Side-chain changes in a minibinder directed at an MmcB-related protein

The chosen site on the DNA repair protein MmcB-related protein from Alphaproteobacteria posed a mixed chemical problem. Hydrophobic side chains and exposed backbone lay among many aspartates and glutamates, so a binder had to cover nonpolar surface while accommodating groups that are costly to remove from water. All structures and binding outcomes described here were computed, and none was measured.

Target sequence: MDTSPAVAAKITAAKITAATARLFHQMGDASLSEFTLKSGRRVDLITLSRDQHICVIEVKSSLADFTSDKKWPEYLEWADRFYFAVADDFPLDRLPDETVCGLIITDGFDAHILREAPIRRLAGQRRSHLIRRLAYAAMMRLSFDQVNP

Starting binder, a helical design of 68 residues: MLTKEEKQEIKIEIYRQGKKAIWAMLREIFKELSKLEDRGFYKKLQSLAQEEAQKILEELKEELEKID

Computed backbone of the complex, before any changes:
């Protein structure tokens, strides 16, 4: 199988997601990938801290991926903090500024928060509903693995 | 006497530590950039900082690969 350096240099969305999840895990936060919000929108990664702080992270593997996505602003109301996670060669100046989102950079192995996200504190009722849905989703994924080994 | 495998592991770790340091530097630069009201100048400096960070890391990787 030919995996020339040019082809292999592109970091996949899956690798970006995994490195980002590891970053949050190292900070003590739990995460789920591919989580569907009550609105029906699926986010790439959602995290939960011990004190119930919720982050949503959208992964962009290319500039075209970002420029074609008109739906990401909907995620801003579903999290206390919102980040884009991108490869280290992504043109960062093409992403929204610090008043909109944070930035996470990765090479597929390590990840780093380059810019903190502004806080948009979730209302208590929405926070509680999100946490219950996260718990159910996580438990369903775990129980699926147990009954389908 | 270090084996070839042990030398390679050291090079990988040096690169990883250099990468972490450069990304931390870039984060501090971005904090300063966020204070700028001239958003066009901000975007130019952001692009420059990212580009220069990438050059530093690529050069570090290349120079490490030259060491026997």
């Amino acid at each position: 199988m030919d995996t020339s350096p040019a082809v292999a240099a592109k970091i996949t969305a899956a690798k970006i997601t995994a490195a980002t999840a590891r970053l949050f895990h190292q900070m003590g936060d739990a995460s789920l990938s591919e989580f569907t919000l009550k609105s029906g929108r699926r986010v790439d990664l959602i995290t939960l801290s011990r004190d119930q702080h919720i982050c949503v992270i959208e992964v962009k593997s290319s500039l075209a991926d970002f420029t074609s996505d008109k739906k990401w602003p909907e995620y801003l109301e579903w999290a206390d903090r919102f980040y884009f996670a991108v490869a280290d060669d992504f043109p960062l100046d093409r992403l929204p500024d610090e008043t909109v989102c944070g930035l996470i950079i990765t090479d597929g192995f390590d990840a780093h928060i380059l810019r903190e996200a502004p806080i948009r504190r979730l209302a208590g009722q929405r926070r509680s509903h999100l946490i219950r849905r996260l718990a159910y989703a996580a438990m369903m994924r775990l129980s699926f693995d147990q009954v389908n080994p | 006497m270090l084996t070839k495998e042990e030398k390679q592991e050291i090079k990988i770790e040096i690169y990883r530590q250099g990468k972490k340091a450069i990304w931390a530097m870039l984060r501090e630069i971005f904090k300063e950039l966020s204070k700028l009201e001239d958003r066009g100048f901000y975007k130019k400096l952001q692009s420059l900082a990212q580009e220069e960070a990438q050059k530093i890391l690529e050069e570090l990787k290349e120079e490490l690969e030259k060491i026997d």

Each round mutated the current lead, initially the starting binder, and was judged against it. Mutations were carried forward only where stated.

Round 1 introduced A24->P/S34->G in the binder's first helix, where A24 grazed target H112 and S34 rested against target E98. The variant was predicted to bind less strongly than the current lead. P24 lay against H112, but G34 hardly reached E98, and binder L26 lost its packing with target L114. Proline and glycine both tend to destabilize helices, so either could have been responsible.

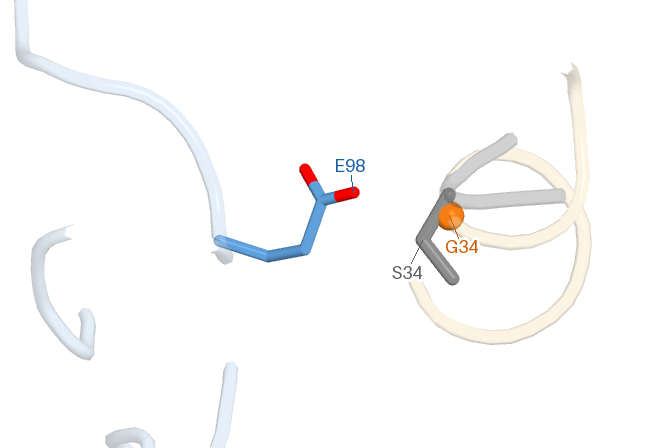
S34->G beside target E98, with the old side chain in gray, the new in orange and target residues in blue. These views use one predicted model apiece and draw its polar contacts as dashes; the text goes by what most predictions agree on, which may be fewer bonds.

Round 2 combined S34->Y/K43->R/Q46->H/Q50->V. Binder S34 touched target E98; on the second helix, K43 skimmed target D93, Q46 met target L92 and D93, and Q50 hydrogen-bonded to the target backbone at D88, F90 and L92. The variant was modelled as a far worse binder. No reliable binding arrangement emerged, and the loss could not be assigned to one mutation.

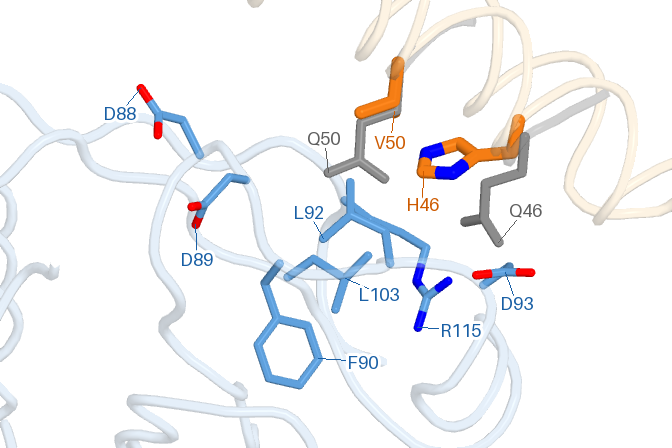
Q50->V and Q46->H, overlaid on the earlier pose, near target D88, F90, L92 and D93.

Round 3 tested R39->E, reversing a second-helix charge that formed salt bridges with target D97 and E98. The mutation left the predicted hold on the target looser. E39 made no lasting contact, and binder Q46 slipped off target L92. A carboxylate was probably repelled by the acidic loop that arginine had engaged.

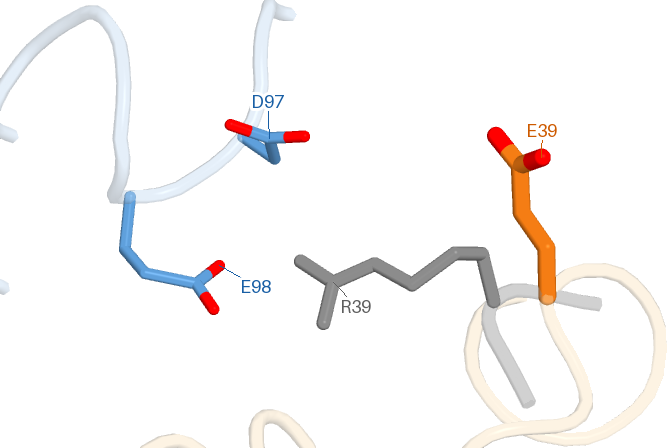
R39->E with target D97 and E98.

Round 4 made R27->K in the first helix. The arginine had hydrogen-bonded to the backbone of target I113, lain against L114 and paired with E116. With lysine in place, the binder was expected to bind more tightly, and this variant became the current lead. K27 kept the L114 contact and E116 salt bridge but not the backbone bond. Elsewhere, binder K19 gained a salt bridge to target D88, and binder S47 lost its hydrogen bond to target D93. The smaller cation may have let the helix settle into better charge pairing.

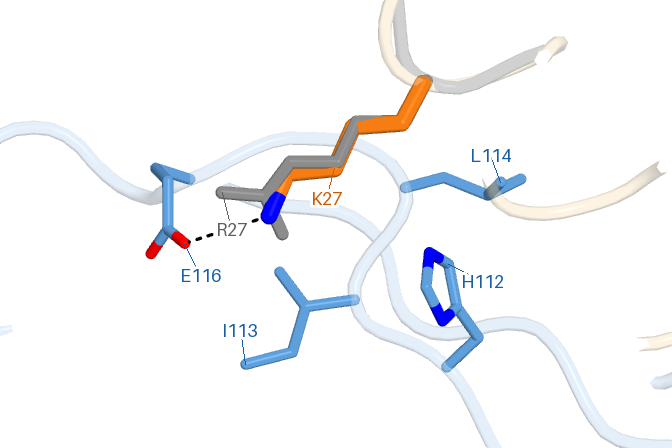
R27->K with target I113, L114 and E116.

Round 5 examined Q50->R, replacing the glutamine bonded to the target backbone at D88, F90 and L92. Weaker binding was computed. R50 retained the bonds to D88 and F90 and touched D89 and L92, but lost the L92 backbone bond. Despite the surrounding acids, the geometry of a neutral amide, which can both donate and accept hydrogen bonds, seemed to matter more than positive charge.

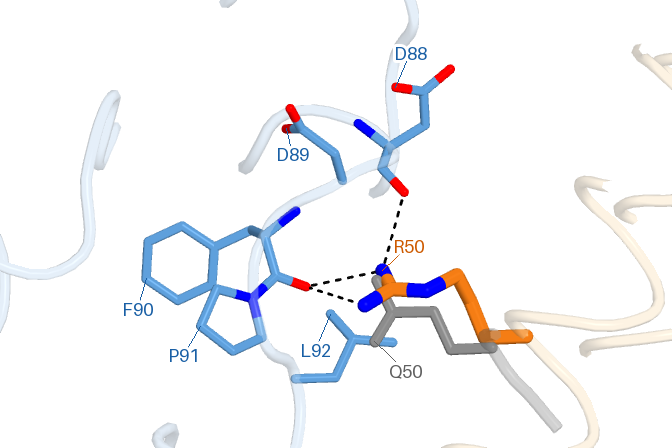
Q50->R with target residues D88 through L92.

Round 6 introduced E52->A at a second-helix position with no persistent target contact. The variant was predicted to bind about as strongly as the current lead. Alanine made no contact either, consistent with a position outside the interface.

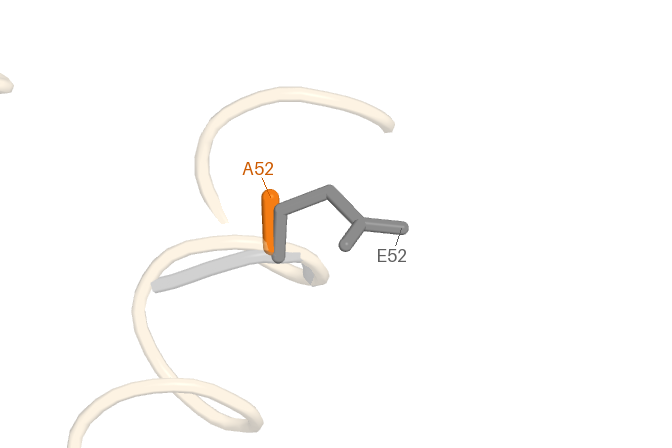
E52->A, with no target residue near enough to draw.

Round 7 paired K27->P/Q54->L. Binder K27 had engaged target L114 and E116, and Q54, in the second helix, had hydrogen-bonded to the backbone of target D88. The variant was a worse binder in the prediction. P27 still touched L114 and L54 lay against target D88 and D89, but the salt bridge and hydrogen bond were gone. Those losses, or helix strain from proline, could explain the result.

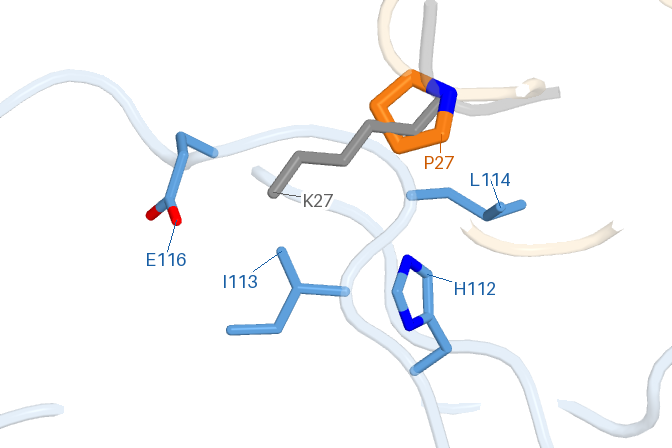
K27->P with target L114 and E116.

Round 8 applied K27->Y/R39->V to the cations that paired with target E116 and with target D97 and E98, respectively. The modelled hold became much looser. Y27 kept only the packing against target L114, and V39 had no stable contact. Removing salt bridges from both helices was the likely cause, although their shares were not separated.

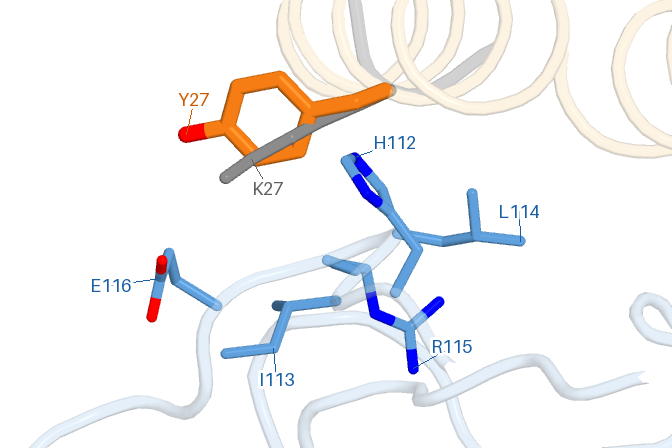
K27->Y with target residues H112 through E116.

Round 9 tested R16->Y at a first-helix arginine that formed a salt bridge with target D110. Once so changed, the binder was expected to bind far more loosely. Y16 rested against D110, suggesting that contact alone was a poor substitute for complementary charge.

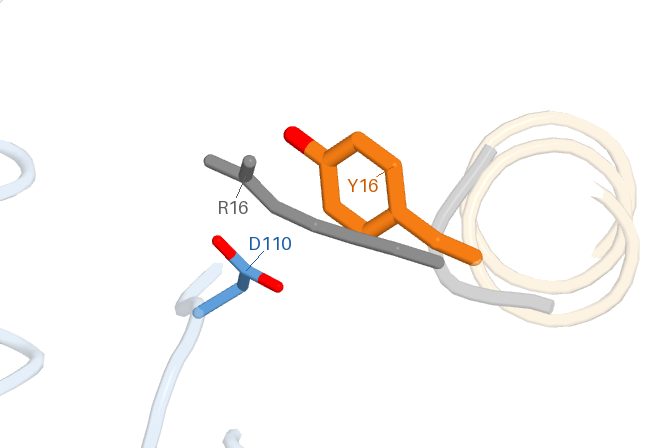
R16->Y with target D110.

Round 10 made W23->M/Q46->N. Binder W23, in the first helix, had spread across target I105, T106, D107, D110, A111 and H112, while Q46 met target L92 and D93. The computation gave weaker binding. M23 reached only target I105, H112 and L114, and N46 had no steady partner. Methionine probably could not cover the target's strands as the broad indole ring had, though shortening residue 46 may also have contributed.

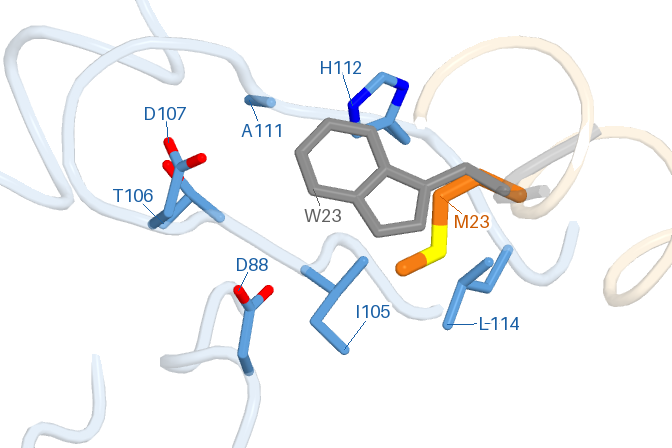
W23->M with target I105, T106, D107, A111, H112 and L114.

Round 11 combined K19->Q/K20->F/F30->L/K43->R. On the first helix, K19 had paired with target D88 and D107, K20 had brushed target D110, and F30 had covered target L92 and L114; K43 lay just within reach of target D93. The variant was predicted to be a much poorer binder. It could not be placed on the target with confidence. Lost charge pairing and reduced hydrophobic coverage were plausible causes, but neither was tested alone.

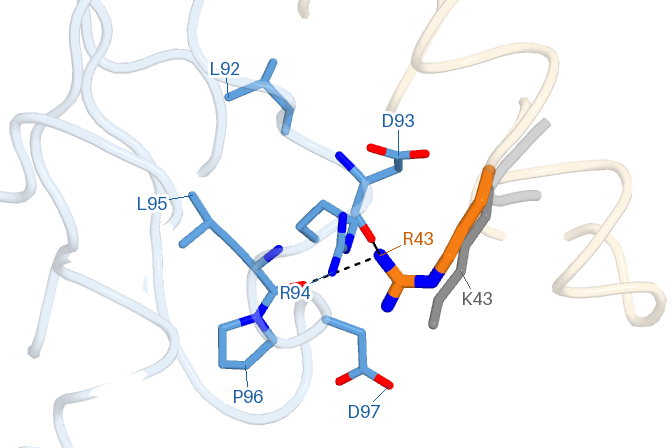
K43->R with target residues L92 through D97.

Round 12 introduced K27->R/R39->Y, where K27 contacted target L114 and E116 and R39 bridged to target D97 and E98. These mutations left the predicted hold far looser. R27 regained its bond to the target I113 backbone, whereas Y39 merely leaned on D97. Both probably contributed, since arginine at 27 had already compared unfavorably with lysine and tyrosine could form no salt bridge.

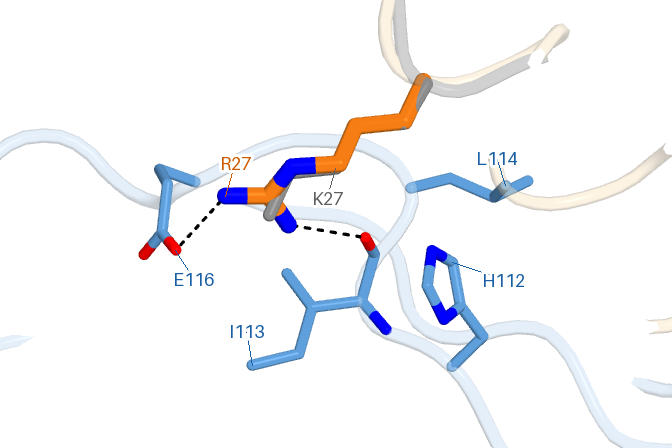
K27->R with target I113, L114 and E116.

Round 13 tested R16->K/K20->R/L26->F/Q50->N. Binder R16 had paired with target D110, K20 and L26 had lightly touched target D110 and L114, respectively, and Q50 had bonded to the target backbone. With these changes the binder was expected to bind much more loosely. No dependable complex was obtained, so contacts could not explain the loss, but preserving each residue's broad chemical class was evidently insufficient.

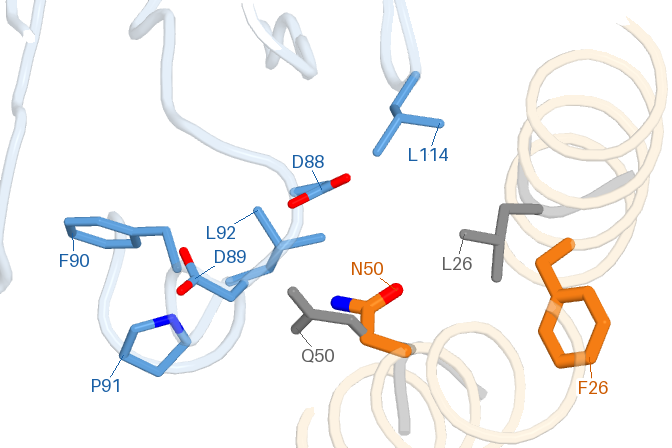
Q50->N and L26->F, overlaid on the earlier pose, near target D88, F90, L92 and L114.

Round 14 made K44->E/Q46->I in the second helix, where K44 had no steady partner and Q46 lay against target L92 and D93. Tighter binding was computed, and both mutations joined K27 in the current lead. E44 remained out of contact, while I46 met the same residues as glutamine had. Binder Y42 shifted its packing from target E98 to D97 and gained a hydrogen bond to target R115. Isoleucine plausibly gave L92 a better nonpolar partner, although its effect was not isolated.

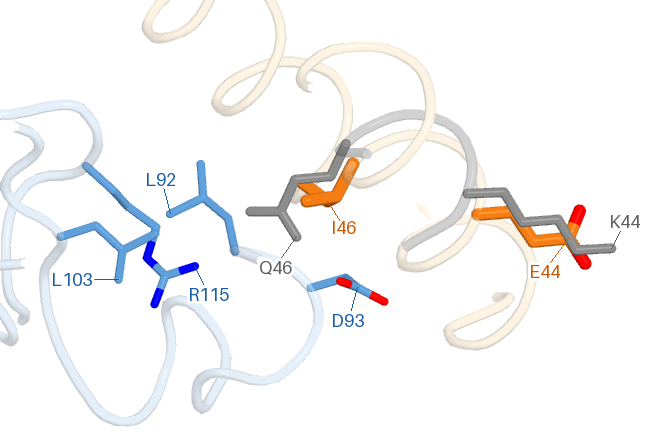
Q46->I and K44->E, shown with target L92, D93, L103 and R115.

Round 15 paired S34->I/S47->T, replacing serines that touched target E98 and D93, respectively. The variant was predicted to bind far less strongly than the current lead. I34 still met E98, but T47 scarcely reached D93, and binder Y42 lost its contact with target D97. Branched side chains may have fitted poorly at one or both of these close approaches.

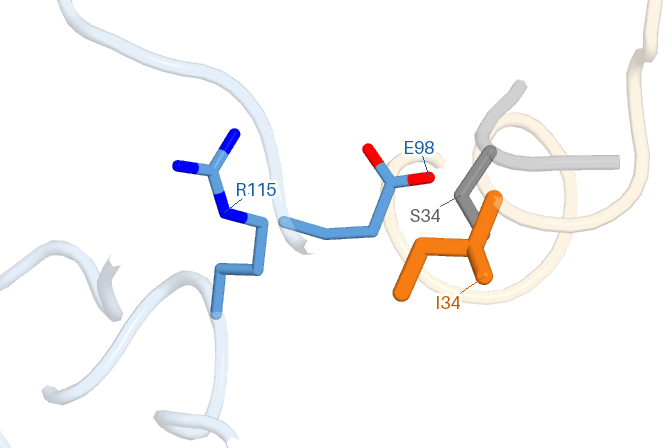
S34->I with target E98 and R115.

Round 16 examined E58->K, at a second-helix residue lacking any regular target contact. The variant was modelled as about as good a binder as the current lead. K58 also found no partner, suggesting that positive charge offered little when distant from the target's acids.

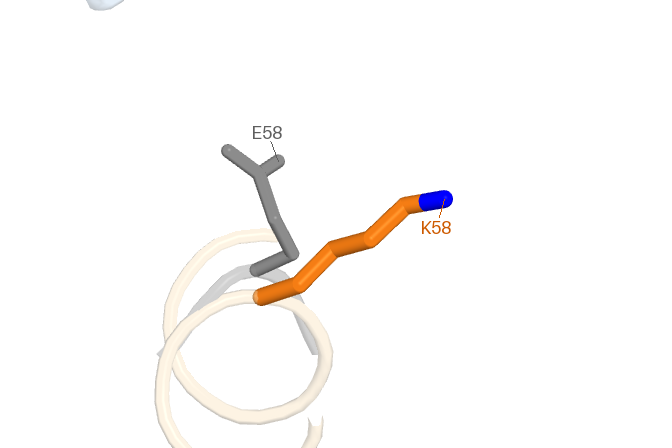
E58->K, with no target residue close enough to show.

Round 17 combined S34->A/R39->K/F41->K/Y42->E. Binder S34 had touched target E98, R39 had paired with target D97 and E98, and F41 had no stable contact. Y42 had rested on D97 and hydrogen-bonded to target E98 and R115. The predicted hold became tighter, and the whole set entered the current lead. A34 still touched E98, K39 paired with E98 alone, K41 stayed out of contact, and E42 brought a like charge near E98. These contacts did not explain the gain, and no single mutation could be credited.

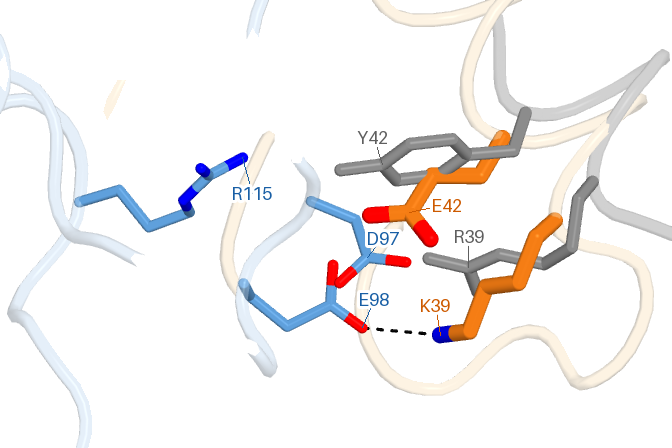
Y42->E and R39->K with target D97, E98 and R115.

Round 18 tested Q50->M, where the glutamine now hydrogen-bonded to the backbone of target F90 and L92 and lay against L92. With methionine, the binder was expected to bind far more loosely. No trustworthy placement was found. Because methionine is similar in size but lacks the amide, the result pointed to the importance of those hydrogen bonds.

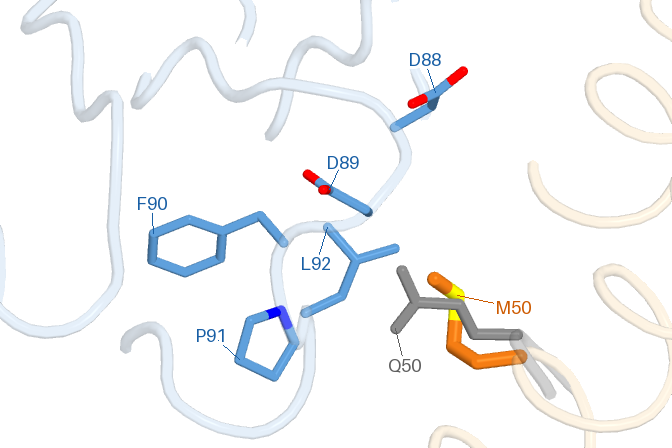
Q50->M, overlaid on the earlier pose, near target residues D88 through L92.

The best design overall came from round 17 and carried R27->K/S34->A/R39->K/F41->K/Y42->E/K44->E/Q46->I. It was predicted to bind far better than the starting binder, with a confidently modelled interface.

Final sequence: MLTKEEKQEIKIEIYRQGKKAIWAMLKEIFKELAKLEDKGKEKELISLAQEEAQKILEELKEELEKID

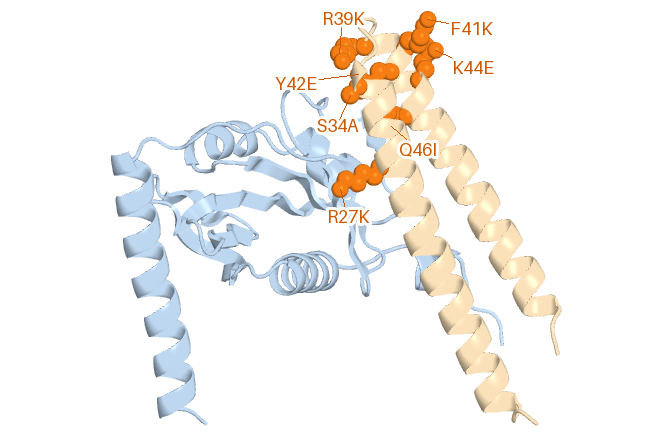
The whole final complex, with the target in pale blue, the binder in pale orange and side chains that differ from the start as orange spheres.

Taken together, the predictions favored a nonpolar center bordered by well-placed cations. In the center, binder W23 spread a large aromatic ring over the target's strands, F30 covered target L92 and L114, and I46 adjoined L92. Around them, binder R16 paired with target D110, K19 with target D88 and D107, K27 with target E116, and K39 with target E98. Lysine was preferred to arginine at position 27, and glutamine at position 50, bonded to the target backbone, outperformed both arginine and methionine. Small residues at binder positions 34 and 47 appeared preferable, though only from combined mutations. The predictions disfavored removing the cations at 16 or 39, and disfavored variants that shrank W23 or put proline or glycine into the first helix, while charge changes at the noncontacting positions 52 and 58 made little difference.